An arginine sits just past the end of a strand on this target, a long, positively charged side chain at a site that also offers greasy methionines and isoleucines. The target is a polymer-forming cytoskeletal protein from a Bdellovibrionales bacterium, possibly just one domain of it, and the binder is an 89-residue minibinder. Every structure and binding effect described here is computed, and none is measured.

Target sequence: MVREVSFPTLIAEATRLAGDVTFSSTAHVFGVVEGDVLQHALEPLQVGKSGWIHGNIRSQGTVVIEGRVDGDVVSTTRIQLLPTATVRGRLQAPSIQIRAGAIFEGEMQMSAGLARPVLKAAA

Starting binder: GPPFEIEEFEEVDGGGRRIFRLRVRLDKGFELSPAELTAIIRAPSGDEDLEFRFVDGPGEVEYVIDLKNREAMRRMREFIERMLEERQR

A model of the two together, with the target as the first chain:
Amino acid sequence: MVREVSFPTLIAEATRLAGDVTFSSTAHVFGVVEGDVLQHALEPLQVGKSGWIHGNIRSQGTVVIEGRVDGDVVSTTRIQLLPTATVRGRLQAPSIQIRAGAIFEGEMQMSAGLARPVLKAAA
Amino acid sequence: GPPFEIEEFEEVDGGGRRIFRLRVRLDKGFELSPAELTAIIRAPSGDEDLEFRFVDGPGEVEYVIDLKNREAMRRMREFIERMLEERQR
């Protein structure tokens, strides 16, 4: 077999996790997470329409929200709230997109982001 | 005088889509507060997408706001301008 298949992590709609979750690649959350979500990847984290995160999100990639987040959302890249999103908490990122219809209750803080996340000569 | 500047830009992106952009420049120390940022997001401009970017410079900060059309850009500019002018009363 000569081809590689890469699969994103999926937390399915009927799943409920209690505790903190760490992702190292693309992740889609359609279930419930009661705890903090940490993503050490530039690939996106998506909170699907049925997804509910009761806790804080910290990500190095784009956080795309269609579902519900009760907590702070912090990205070093970008936060995108789609029309069905409901977020209660603080948003912090260098780039924030809010689509018409999204519900946001809380404060927005624009950070400088990573000016040059990787800037050095090859050793 | 007020330590702010608002510029309007129109351009075409790589996909041929017209972009209507505000650039709000403020001296350091006069950054938009969380309340002000929230007000901008909730401004009564209809059901419109909004994209907001922050650029931190050596003596100033910039907020770059992309809007879907010229009318939306003009309304947002007027809203922000009034908001910033009221700071100085």

In the starting model, the binder's third strand runs alongside the target, with L50, F52 and F54 making backbone hydrogen bonds to target I98, I96 and P94. Binder D49 forms a salt bridge with that arginine, R99, and binder E51 forms another with target R78. From the binder's first helix, L37 and I41 rest against a patch made of target I98, M108 and M110.

Each mutant is built on, and compared with, the best design so far, which we call the parent sequence. Edits always refer to the binder.

The mutant D49M/R53M is classed as strongly affinity-reducing in the prediction. In the parent, binder D49 pairs with target R99 and hydrogen-bonds to the backbone of A100, while binder R53 lies against target S95. Methionine cannot supply aspartate's charge, which may matter, but the mutant has no reliable docked position and the two edits cannot be separated. Both are dropped.

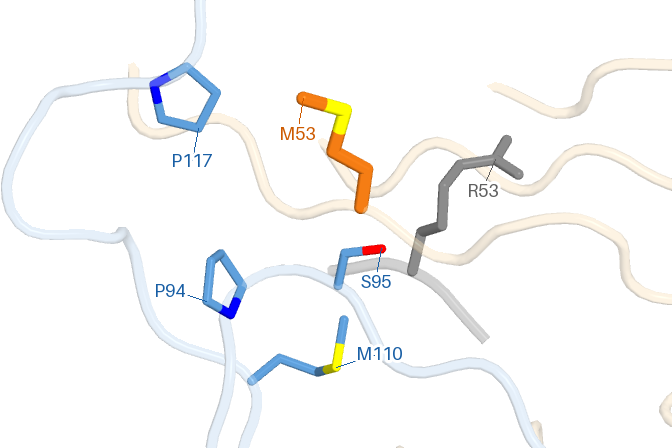
R53M near target P94, S95 and M110, with the old side chain in gray, the new one in orange and target residues in blue. Each close-up shows one of several predicted models, with close polar atoms joined by dashes; only those that persist from model to model count as bonds in the text.

F54Y/D56P gives a predicted gain in affinity. At the end of the binder's pairing strand, Y54 keeps the phenylalanine's backbone bond to target P94 and its packing against M110, S111 and A112. P56 touches target A112, as the aspartate did, and binder P34 picks up a contact with target Q109. Proline may help by stiffening the strand's end, though neither edit is tested alone. This becomes the parent sequence.

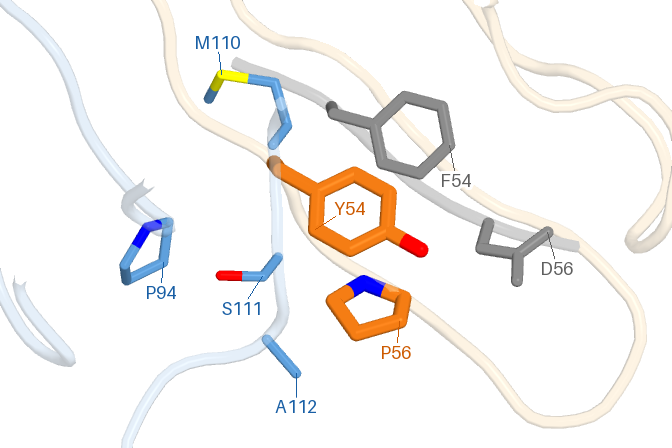
F54Y and D56P beside target P94, M110, S111 and A112.

For G46S/E48N/Y54L, the computed effect on binding is unfavorable. Binder G46, in the loop before the pairing strand, has a backbone hydrogen bond to target G101 that serine does not keep. Neighboring position 48 only grazes the target with either side chain. L54 holds on to target P94, M110 and S111 but no longer reaches A112. The lost loop bond and the smaller side chain are both plausible costs, and the parent stays.

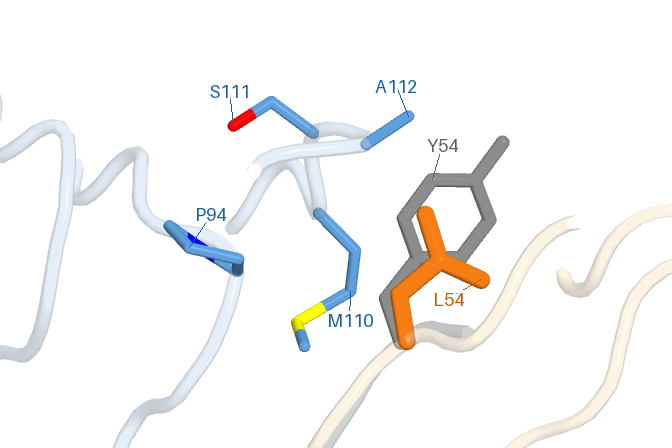
Y54L with target P94, M110, S111 and A112.

The P34N/E51D mutant is predicted to bind more tightly than the parent sequence. On the binder's helix, N34 touches target E107 as well as Q109, which the proline already reached. On the strand, the shorter D51 gives up packing against target Q97 but preserves the salt bridge to R78. The gain may come from the wider helix contact, with either acid able to serve the arginine. Both edits carry forward.

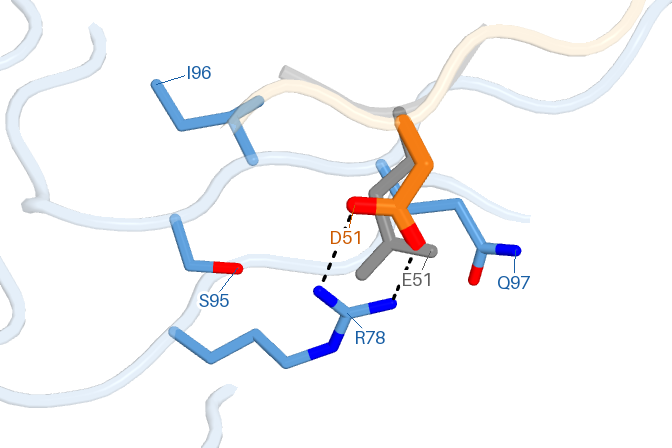
E51D among target R78, S95, I96 and Q97.

Modelling T38M/D51Y suggests much poorer binding. Binder T38 hydrogen-bonds to the backbone of target M108, whereas methionine packs against F104. Y51 makes a hydrogen bond to target S95 and touches Q97, but the R78 salt bridge is gone. The helix contacts shift too: binder N34 takes up a bond to the M108 backbone, N34 and L37 leave target Q109, and binder R42 loses its bond to target G106. The new contacts apparently do not repay these losses, and neither edit is kept.

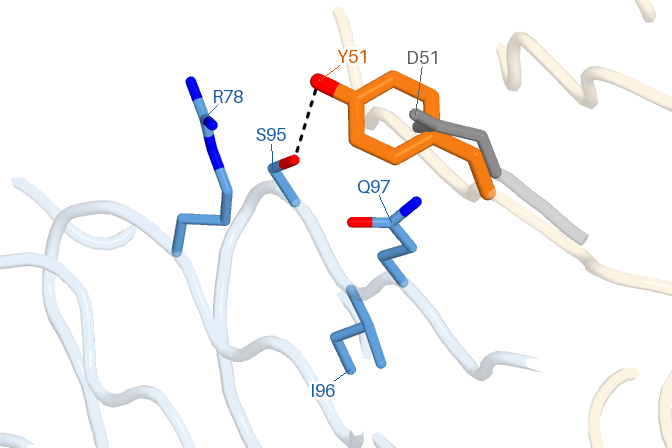
D51Y with target R78, S95, I96 and Q97.

L37Y/I41F falls in the strongly affinity-reducing class, by prediction. Both helix positions face the target's hydrophobic patch. Y37 retains target Q109 and M110 and adds M108, plus a hydrogen bond to the M110 backbone. F41 adds target I96 to I98 and M108, and binder E48 now touches target A100. These extra contacts do not explain the loss, though two aromatic rings may be too bulky to sit comfortably here. The parent is unchanged.

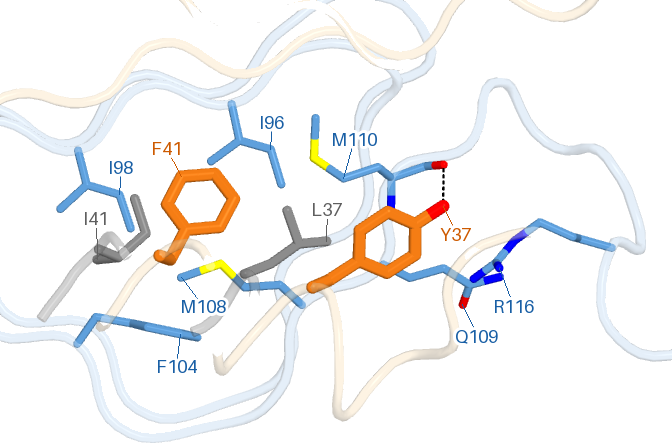
L37Y and I41F facing target I96, I98, M108, Q109 and M110.

With R42K/L50V, predicted affinity rises. Binder K42 preserves the arginine's hydrogen bond to the backbone of target G106 and also packs against F104. V50 keeps the backbone pairing with target I98, and binder D51 now touches target Q97. Lysine's hydrocarbon stem suits an aromatic neighbor, and valine generally favors strands, so either could contribute. The pair joins the parent sequence.

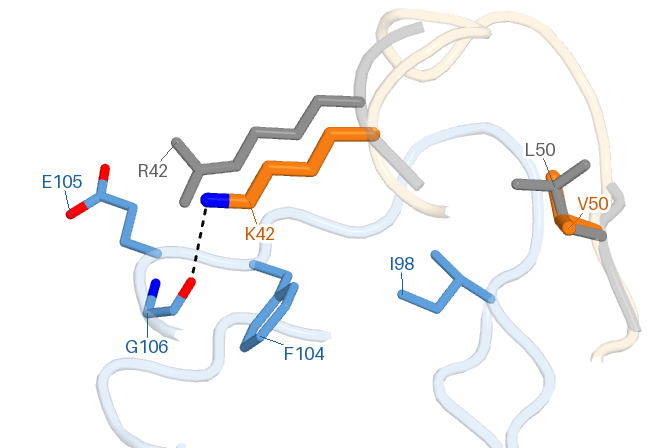
R42K and L50V near target I98, F104, E105 and G106.

The computed verdict on G14H/D51E/F52M is favorable. Binder position 14 is in a loop with no lasting target contact before or after. Restoring glutamate at 51 keeps target R78 and Q97 engaged and adds a hydrogen bond to S95. M52 matches the phenylalanine's backbone bond to target I96 and its packing on M108 and M110. Elsewhere, binder Y63 touches target M110 and binder L37 leaves Q109. Glutamate's reach and methionine's flexibility are reasonable explanations, and all three edits are kept.

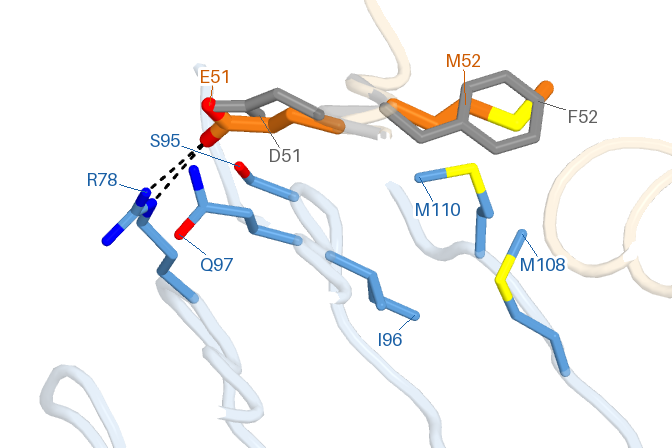
F52M and D51E with target R78, S95, I96, Q97, M108 and M110.

L37A/R53K is expected to bind far less tightly than the parent sequence. Binder L37 packs against target M110, and alanine removes most of that side chain. Lysine keeps the charge of binder R53, which lies against target S95, but changes its shape. The model cannot place this mutant with confidence, so lost hydrophobic packing is only a possible cause. The parent stands.

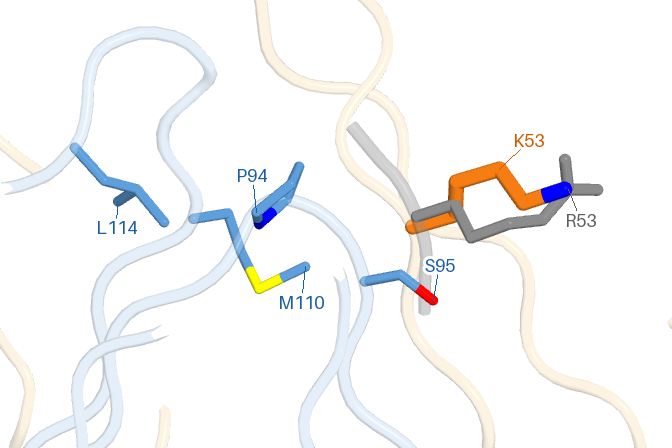
R53K near target P94, S95 and M110.

Calculations on L37T/E51L/R53Y point to much weaker binding. Threonine is smaller and more polar than the leucine facing target M110. Leucine at 51 can make neither the salt bridge to target R78 nor the side-chain hydrogen bond to S95, and tyrosine replaces the binder's other S95 contact, R53. No trustworthy complex emerges to apportion the blame, and the edits are discarded.

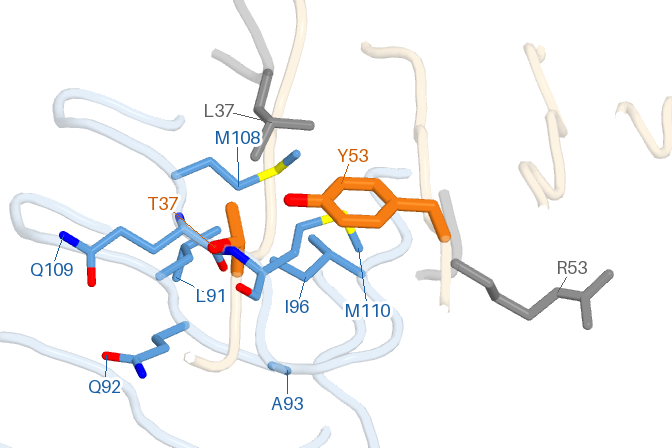
R53Y and L37T overlaid on the parent's pose, near target I96, M108, Q109 and M110.

N34G/D49G/R53P is classed as a large predicted loss. The glycines remove the side chains that meet target E107 and Q109 from the helix, and R99 from the loop. Proline replaces the arginine beside target S95 and, lacking a backbone NH, could disrupt the binder's own sheet. This remains inference, since the binding arrangement is too uncertain to read. None is retained.

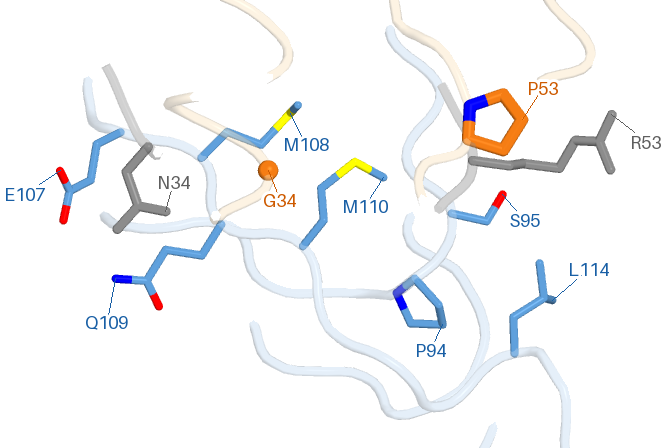
N34G and R53P overlaid on the parent's pose, with target P94, S95, E107 and Q109.

R17E/D47K/N69T brings a predicted affinity gain. Binder positions 17, in the second strand, and 69, in a loop, have no stable contact with the target. Loop position 47 merely brushes target A100 as either aspartate or lysine, and binder Y63 loses its contact with target M110. The contacts do not account for the improvement, which might arise within the binder itself. This mutant is the new parent sequence.

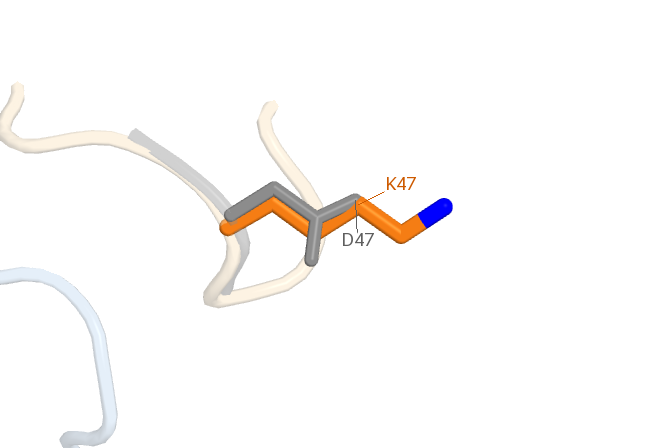
D47K, with no target residue close enough to draw.

For D49A/E51K, the prediction is strongly unfavorable. These are the binder's two salt-bridging acids. Alanine removes the partner of target R99, while lysine puts a positive charge where glutamate met target R78. Lost attraction and added repulsion would fit the result, although the model finds no dependable way to dock the mutant. The parent keeps both acids.

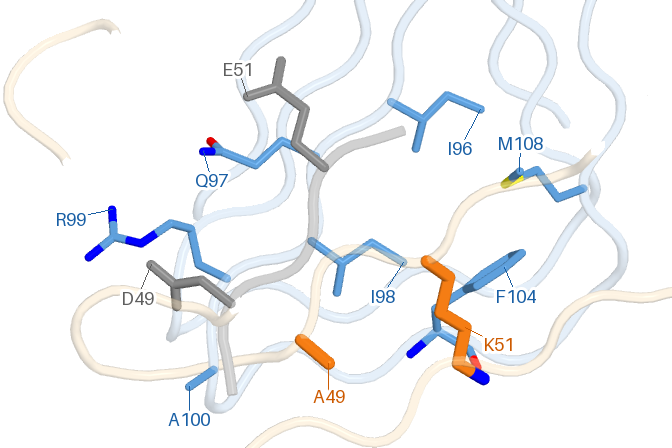
E51K and D49A overlaid on the parent's pose, near target Q97, I98, R99 and A100.

The G46V/E51H mutant is modelled as binding less tightly than the parent sequence. Like serine earlier, V46 loses the backbone bond to target G101, suggesting that this loop relies on glycine's conformational freedom. H51 keeps target S95 and Q97 but not the R78 salt bridge. On the binder's helix, N34 gains target M108, I41 loses I96, and K42 moves its backbone partner from G106 to F104. Both edits are left behind.

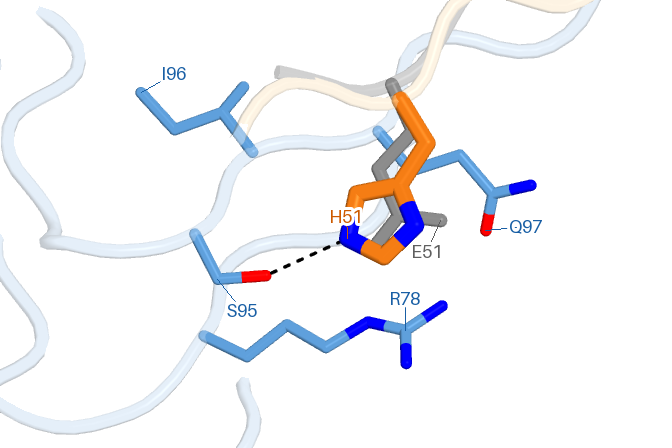
E51H beside target R78, S95, I96 and Q97.

Modelling N34M/E51Y/M52V suggests poorer binding. M34 touches target E107 and Q109 just as asparagine does, and V52 keeps the methionine's links to target I96, M108 and M110. Y51 lies along target S95, I96 and Q97, without the R78 salt bridge or the S95 hydrogen bond. Binder I41 trades target I96 for F104, and binder Y54 adds packing on P94. The missing acid is the likeliest cost, in line with the other mutants that lack it. The parent is retained.

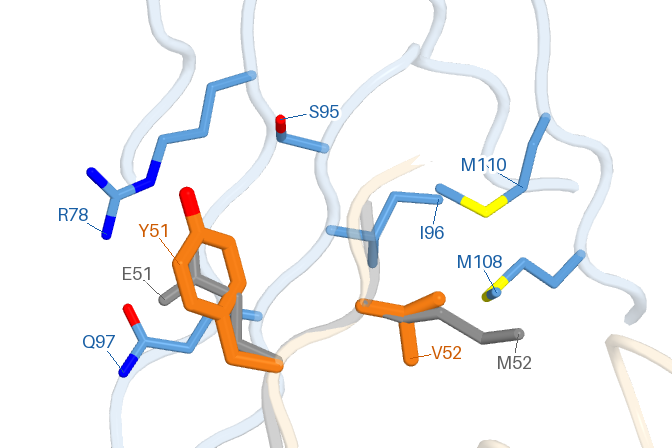
M52V and E51Y with target R78, S95, I96, Q97, M108 and M110.

K47I/D49A is classed as strongly affinity-reducing in the model. Binder position 47 still just skims target A100. A49 touches target R99 but loses both the salt bridge and the hydrogen bond to the A100 backbone. Nearby, binder E48 gains a backbone bond to A100, binder G46 loses its bond to G101, and binder K42 switches from target G106 to F104. The aspartate probably anchors this loop, though it is never changed alone. These edits are dropped.

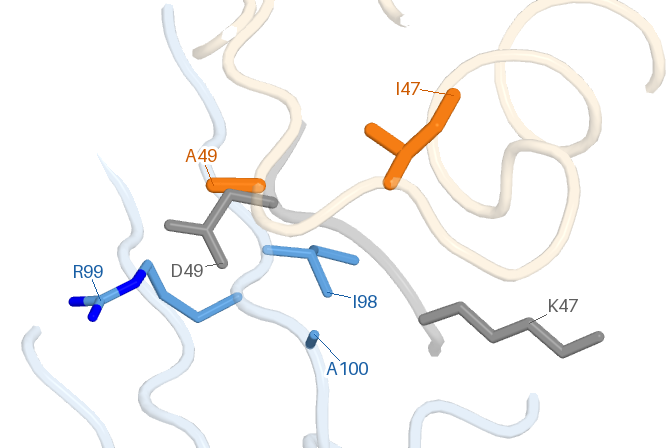
D49A and K47I near target I98, R99 and A100.

The best design overall is the one produced by R17E/D47K/N69T. It also carries G14H, P34N, R42K, L50V, F52M, F54Y and D56P, with position 51 back at its original glutamate. It is predicted to bind far better than the start, with a confidently modelled interface.

Final binder: GPPFEIEEFEEVDHGGERIFRLRVRLDKGFELSNAELTAIIKAPSGKEDVEMRYVPGPGEVEYVIDLKTREAMRRMREFIERMLEERQR

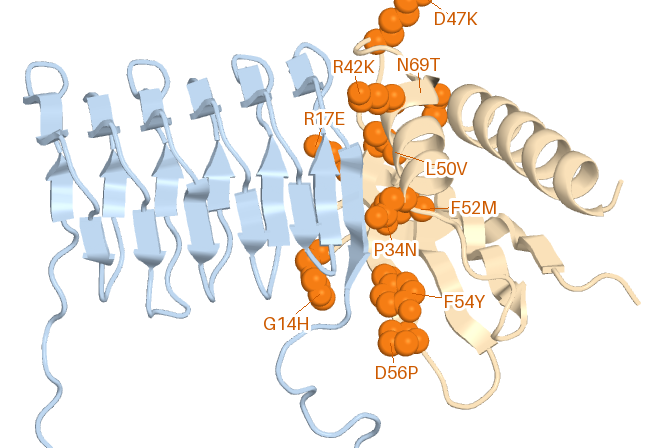
The final complex, with the target in pale blue, the binder in pale orange and side chains that differ from the start as orange spheres.

For this target, the predictions favor a strand that pairs with I98, I96 and P94 through binder positions 50, 52 and 54, with an acid for each of the two target arginines. That means aspartate at 49 for R99, and glutamate or aspartate at 51 for R78. Every mutant that gives up either acid fares worse, although always with other edits present. The best design has valine at 50, methionine at 52 against target M108 and M110, and an aromatic ring at 54 reaching A112.

On the binder's helix, the predictions favor medium-sized aliphatic side chains, L37 and I41, against the hydrophobic patch. Around them, N34 meets target E107 and Q109, while T38 and K42 hydrogen-bond to the backbone of target M108 and G106. Glycine at 46 preserves the loop's bond to target G101. Arginine at 53 is worth keeping, though its replacements all come with other suspect edits. The changes to avoid are neutralizing or reversing the acids, shrinking L37, putting aromatic rings at both 37 and 41, and giving position 46 a side chain.